A phenylalanine, set between valines on a β-strand, marked the binding site on the target, a nucleotide-binding universal stress protein of the UspA family. The binder was a 90-residue miniprotein. All structures and outcomes described here were model predictions, untested by experiment.

Target sequence: MYDDILIPTDGSDTISETLAHGLPIAANNDATVHALYVVDSRVTAAADSEASTDLERTLEDEGRAAVETVDERASAEGLETVAEVRQGTPAKTILEYADERGIDLIVIGTRGKSPREKVTSLGSVSERVVDNASIPVFVVRNAGERE

Starting binder sequence: MKKYRLKENVPDEQKVVLRLMLKKLKEKGIEREVVDELPEDLPDGISLENVKGDHFKIEIRKGNRYIEKIINSIELMESILLSYLEEVEE

In silico complex, binder last:
């Protein structure tokens, strides 16, 4: 039985497929859905102070929009939701959030590798989360290049 | 033993995945009775395999699309299965 389900988002369009697989589980358990966007502190730390301030604001705005998408979809199913934007290293922050909030299941969606796709998306984050989580993790990869 | 049926609008490729999940769960001593007939013969491009430890990988090829699902416990597999089913009232 899952009372709290974590669905991290990176603001990409992969969230639609992730929710298609995660929300049936959440609805079947009447779970609270946690939407989390992680502002990667390594990215913001690389900028100078003026550029860093603008980048942080941009990423925070993107994070708020991304978690709102999850919130809207889960609320449409009648589920309670929690939406947060945090700063940190993505995999570590996801795992810390899961421990802090008593998360019972992590559902991570990502786009599969293509000849041009980078490994630094939630794809590599999902590998680290699967390898290091003490709770169930459901990973959904959609390799769109094979369409 | 409780009986289950498919929820509405389960895609055909998902019905094949559910059959593979039921078989894997039965191998692990977990039986769930589904009253609906599920496809027995699989087209090429849908598979479920145990890859390492308690990790399972499901692959689905449909036209040019390729979907990969990773499930890191048998208990999670059961939870996913049940999300497509409803109990049959007797």
């Amino acid at each position: 039985m899952y009372d709290d389900i974590l669905i991290p988002t990176d603001g990409s369009d992969t969230i639609s497929e992730t929710l298609a697989h995660g929300l049936p589980i959440a609805a079947n358990n009447d779970a609270t859905v946690h939407a989390l966007y992680v502002v990667d502190s390594r990215v913001t730390a690389a900028a100078d102070s003026e550029a860093s301030t603008d980048l942080e604001r941009t990423l925070e705005d993107e994070g708020r929009a991304a978690v709102e998408t999850v919130d809207e979809r889960a609320s449409a199913e009648g589920l309670e939701t929690v939406a947060e934007v945090r700063q940190g290293t993505p995999a570590k922050t996801i795992l810390e959030y899961a421990d802090e909030r008593g998360i019972d299941l992590i559902v991570i969606g990502t786009r599969g590798k293509s000849p041009r796709e980078k490994v630094t998306s939630l794809g590599s984050v999902s590998e680290r989360v699967v390898d290091n989580a003490s709770i169930p993790v459901f990973v959904v990869r959609n390799a769109g290049e094979r369409e | 033993m409780k009986k289950y049926r498919l929820k509405e609008n389960v895609p055909d490729e998902q019905k094949v995945v559910l059959r593979l999940m039921l078989k894997k769960l039965k191998e692990k001593g977990i039986e769930r009775e589904v009253v609906d007939e599920l496809p027995e013969d699989l087209p090429d491009g849908i598979s479920l395999e145990n890859v390492k430890g308690d990790h399972f990988k499901i692959e689905i090829r449909k036209g040019n699309r390729y979907i990969e699902k990773i499930i890191n416990s048998i208990e999670l597999m059961e939870s996913i299965l049940l999300s497509y089913l409803e109990e049959v009232e007797e």

That phenylalanine was the target's F138. The binder's fourth strand paired with the target backbone at V139, R141 and A143, while its second helix covered F138 and reached target Y2, P24 and I25. Each variant carried swaps in the binder and was compared with the best design so far, called the reference.

## V51I, K69Q and I80V

For the variant with V51I, K69Q and I80V, the predicted verdict was an improved binder. On the fourth strand, K69 had hydrogen-bonded to target H21 and rested against F138; glutamine kept only the F138 contact here. The smaller V80, on the second helix, still met that ring, and position 51, on the second strand, had no steady contact before or after. Binder K52 gained a salt bridge to target D131. No swap could be credited alone, and all three entered the reference.

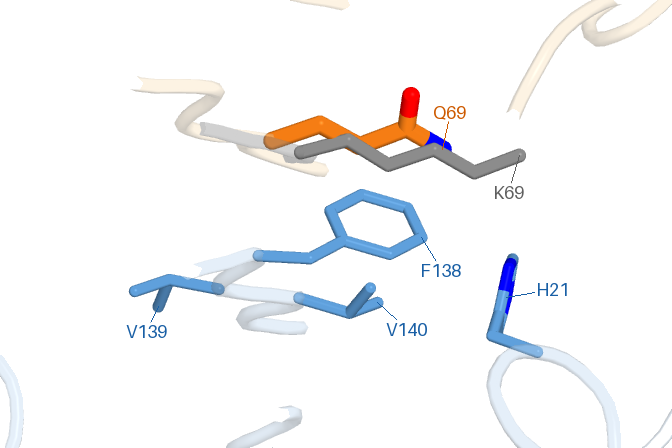
K69Q is shown with target H21, F138, V139 and V140, the old side chain in gray, the new in orange and the target residues in blue. Only one of the repeated predictions is pictured each time, with dashes for its possible hydrogen bonds; some don't hold up in repeat predictions, and the text doesn't count them.

## Q69T

Q69T was predicted to make the design bind worse. Threonine kept the contact with target F138 and added V140, but binder N72 lost a hydrogen bond to the backbone of target I135. The short, branched side chain may have shifted how the strand sat. Q69 was retained.

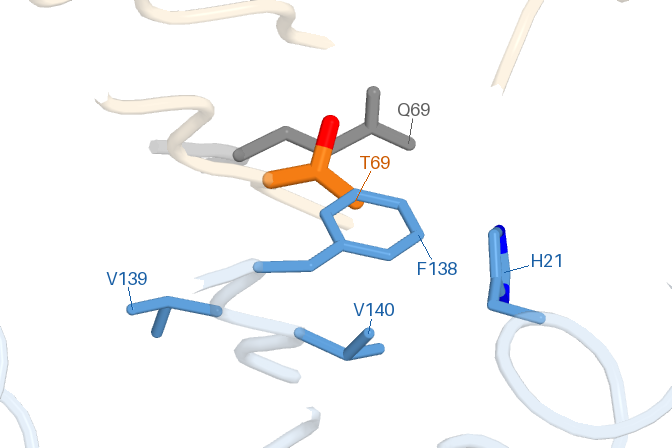
Q69T is shown with target H21, F138, V139 and V140.

## R65I

In a word, the prediction for R65I was worse. The arginine, early in the fourth strand, had grazed target N142, G144 and E147, whereas isoleucine made no lasting contact. A long, positive side chain plausibly suited the target's acidic tail better, and R65 stayed.

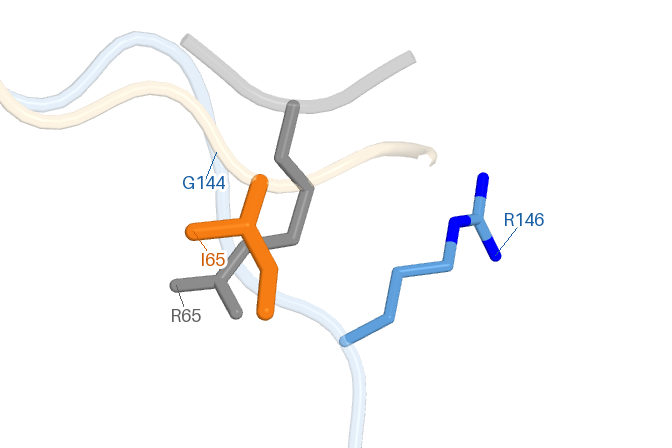
R65I is shown near target G144 and R146, with the old binder overlaid on the new pose.

## H55M

The computed effect of H55M on binding was favorable. Histidine, on the third strand, had scarcely reached target V130, while methionine settled against it, probably because a flexible, nonpolar chain matched the valine better. The salt bridge from binder K52 to target D131 disappeared, suggesting that it was dispensable. M55 joined the reference.

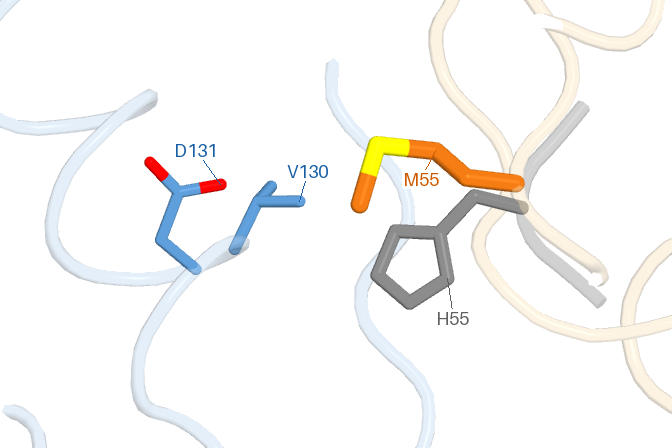
H55M is shown beside target V130 and D131.

## R65L, E68D and E75D

With R65L, E68D and E75D, the binder was predicted to be far weaker than the reference. On the fourth strand, E68 had lain against target R141, forming a backbone hydrogen bond and a salt bridge. The shorter aspartate kept the salt bridge but paired with the backbone of target V139, suggesting a slipped strand register.

Binder L65 now leaned on target E17 and N142, and D75, on the second helix, lost a faint contact with target Y2. Binder N72 lost its bond to target I135, although K52 regained its salt bridge. The swaps could not be judged separately, and none was kept.

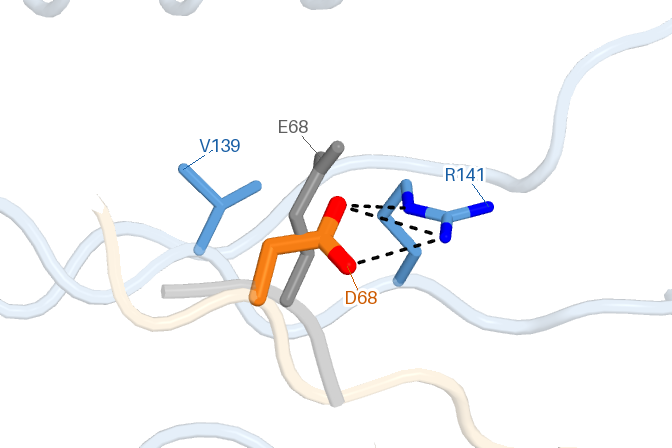
E68D is shown with target V139 and R141, with the old binder overlaid on the new pose.

## M55I, N64R and I70K

The modelled verdict on M55I, N64R and I70K was an impaired binder. I55 still met target V130, and K70 preserved both the backbone bond and the packing with target V139. In the binder's loop, N64 had rested on target E145, whereas arginine only skimmed A143 and G144. Losing that contact, or placing a charge beside the nonpolar V139, may have been costly. The reference stood.

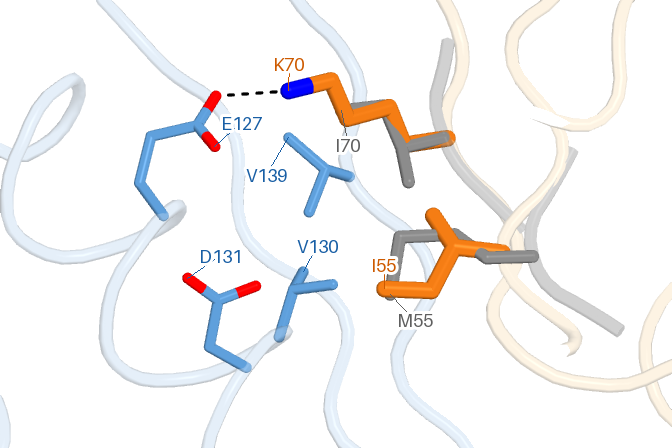
I70K and M55I are shown with target E127, V130, D131 and V139.

## K52E, L76V and S83N

Together, K52E, L76V and S83N made predicted binding far worse. L76, on the second helix, had spanned target L105, P136, V137 and F138; valine reached only P136 and F138. Further along, N83 kept target P24, lost I25 and hydrogen-bonded to the backbone of H21. E52 lost the lysine's light contact with target D131, while binder E75 settled on target Y2. An underfilled hydrophobic patch and repulsion from D131 were both plausible causes, and the variant was dropped.

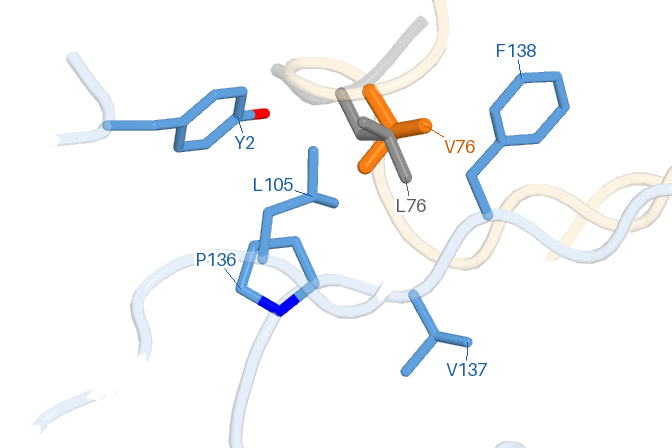
L76V is shown among target Y2, L105, P136, V137 and F138.

## L48F

The prediction for L48F could be summed up as neutral. Neither side chain at this second-strand position steadily engaged the target, so the ring apparently had little to offer the interface. L48 remained.

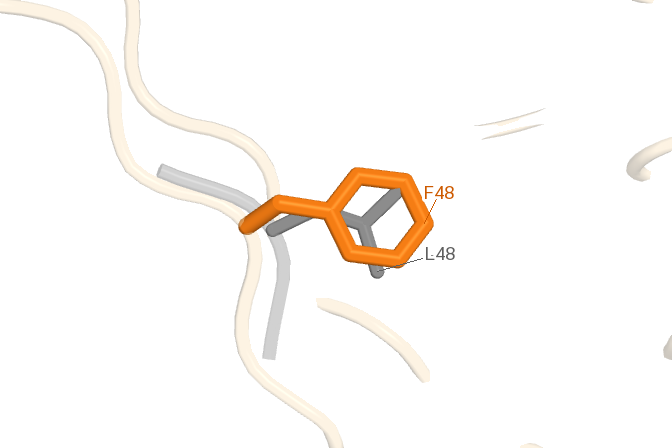
L48F is shown with no target residue near enough to be drawn.

## Q14R

Q14R had a favorable effect on modelled binding. Glutamine, on the first helix, had made no steady contact, and arginine only brushed target H21. Meanwhile, binder S83 lost its contact with target I25. These small changes did not explain the gain, but R14 was carried forward.

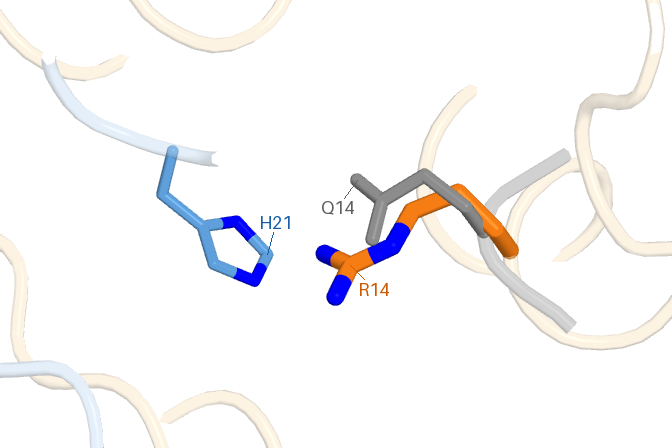
Q14R is shown near target H21.

## K7W

The binder with K7W was expected to be far weaker than the reference. The loop lysine had lightly touched target P24, and tryptophan found no stable partner. So faint a contact did not account for so large a loss, though the bulky ring may have disturbed the binder itself. K7 was kept.

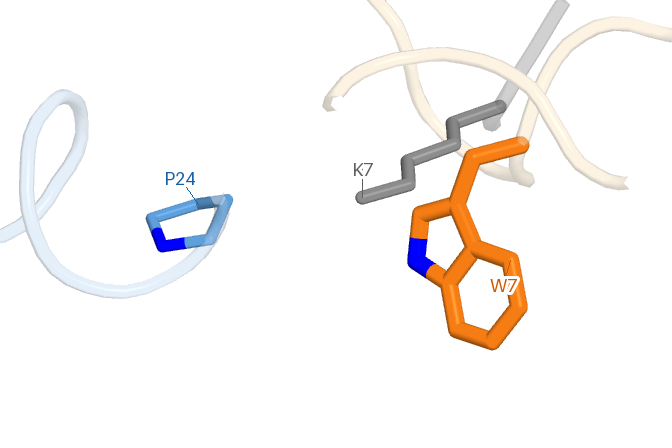
K7W is shown near target P24.

## L82I

For L82I, the computed verdict was a roughly equivalent binder. Both isomers, on the second helix, just reached target N28, so their branching seemed to matter little at this edge. The reference kept leucine.

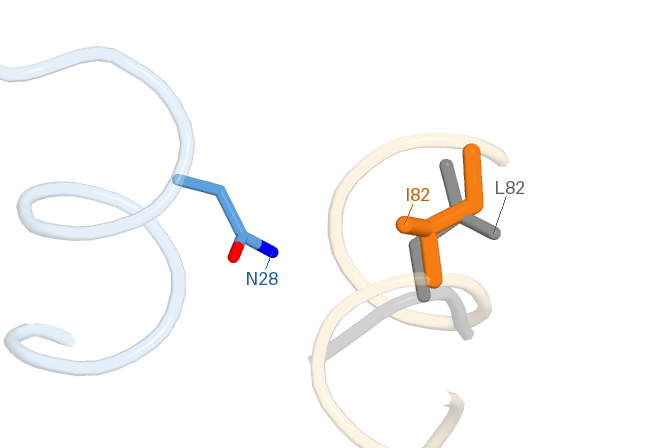
L82I is shown beside target N28.

## E75M

E75M left predicted binding about the same. Glutamate had grazed target M1 and Y2, and methionine grazed only Y2. Binder N72 picked up a contact with target V130 without evident benefit, and the swap was not adopted.

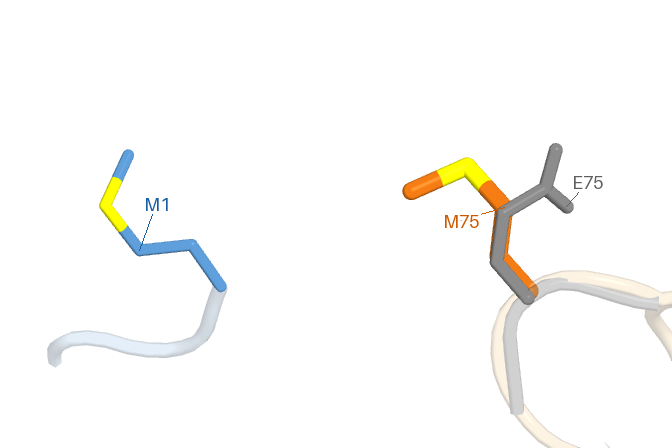
E75M is shown near target M1.

## E75W

For E75W, the predicted outcome in a word was neutral. Despite its size, tryptophan made only glancing contact with target Y2. Acidic, flexible nonpolar and aromatic side chains had now fared alike, implying a tolerant position on the rim. E75 stayed.

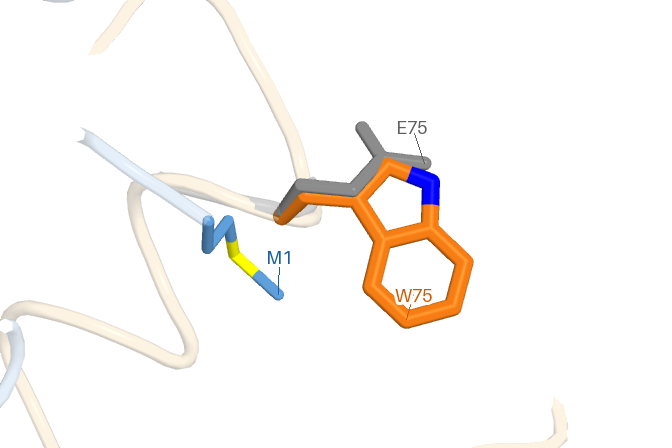
E75W is shown near target M1.

## N72D

The expected effect of N72D on binding was unfavorable. From the loop after the fourth strand, asparagine had hydrogen-bonded to the target backbone at I135 and V137. Aspartate still lay against P136 and V137 and kept the V137 bond, but lost the one to I135; binder L76 also drew away from V137. The likely reason was that an amide can donate a hydrogen bond to a backbone carbonyl, whereas a carboxylate cannot. N72 was retained.

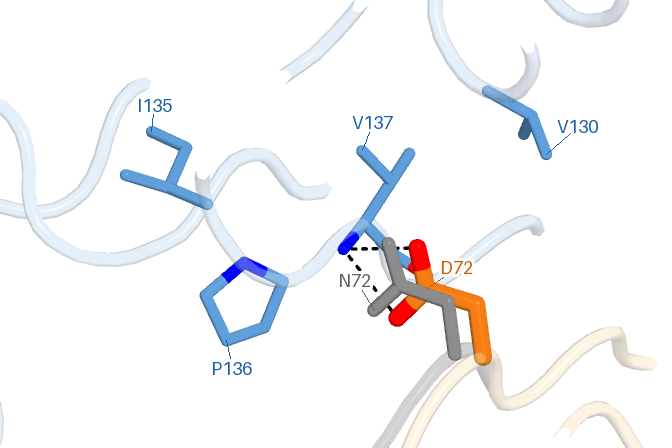
N72D is shown with target V130, I135, P136 and V137.

## M55F, R61S and N64V

With M55F, R61S and N64V, the binder was computed to be far weaker than the reference. M55 had rested on target V130, R61 on the third strand had brushed target P115, and N64 had skimmed target A143 to E145. The variant could not be placed reliably, so its contacts offered no explanation and no single swap could be blamed. It was discarded.

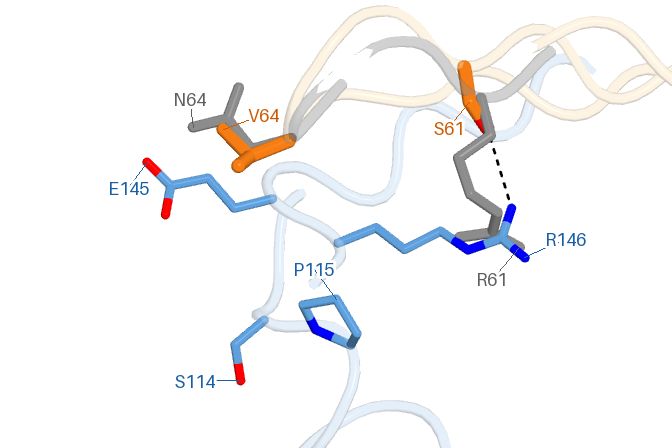
N64V and R61S are shown with target S114, P115, E145 and R146.

## R65Q, I70G and V80L

The predicted verdict on R65Q, I70G and V80L was a severely impaired binder. In the reference, R65 had grazed target A143 and E145, I70 had paired with and covered target V139, and V80 had met target F138. No dependable arrangement emerged for the variant. Glycine, lacking a side chain and poorly suited to strands, may have loosened the pairing, but its effect was not isolated. The reference was unchanged.

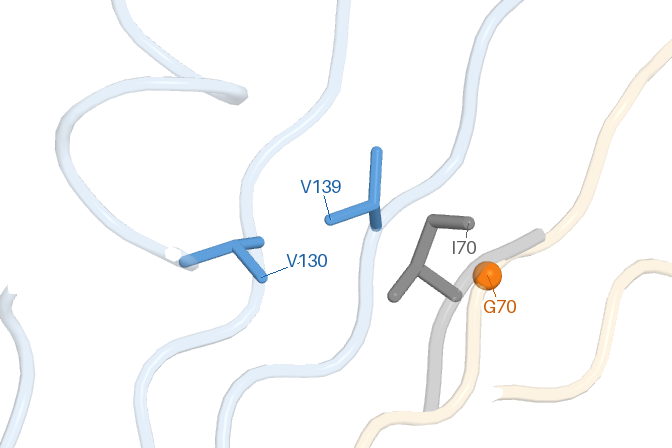
I70G is shown with target V130 and V139.

## The resulting design

The best design was the Q14R variant, which also carried V51I, H55M, K69Q and I80V. It was predicted to bind far better than the starting design, with a confidently modelled interface.

Final binder sequence: MKKYRLKENVPDERKVVLRLMLKKLKEKGIEREVVDELPEDLPDGISLENIKGDMFKIEIRKGNRYIEQIINSIELMESVLLSYLEEVEE

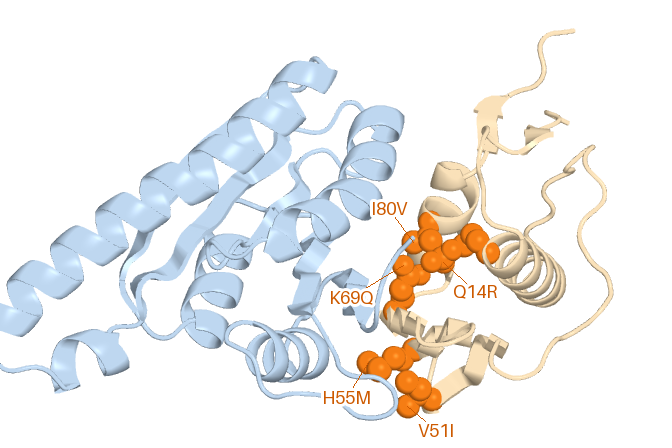
The whole final complex is shown with the target in pale blue, the binder in pale orange and the side chains that differ from the start as orange spheres.

The predictions favored a binder strand held in register, with Y66, E68 and I70 paired to target A143, R141 and V139, and the glutamate also forming a salt bridge to R141. Around target F138 they favored a largely nonpolar cover of binder I71, L76 and V80, with methionine at 55 reaching target V130. Amides suited binder positions 69 and 72: glutamine outperformed threonine at the former, and asparagine outperformed aspartate at the latter. In the final model, binder Q69 and Y84 hydrogen-bonded to target H21 and binder S79 to target Y2, while binder S83 rested on target P24.

At the binder's margins, the predictions preferred K7, R14 and R65 despite their faint contacts, and were indifferent to the swaps tried at 48, 75 and 82. They argued against tryptophan at 7, isoleucine at 65 and losing the side-chain donor at 72. Less certainly, because these swaps came in groups, they argued against shortening E68 or L76 and against replacing the nonpolar I70 with lysine or glycine.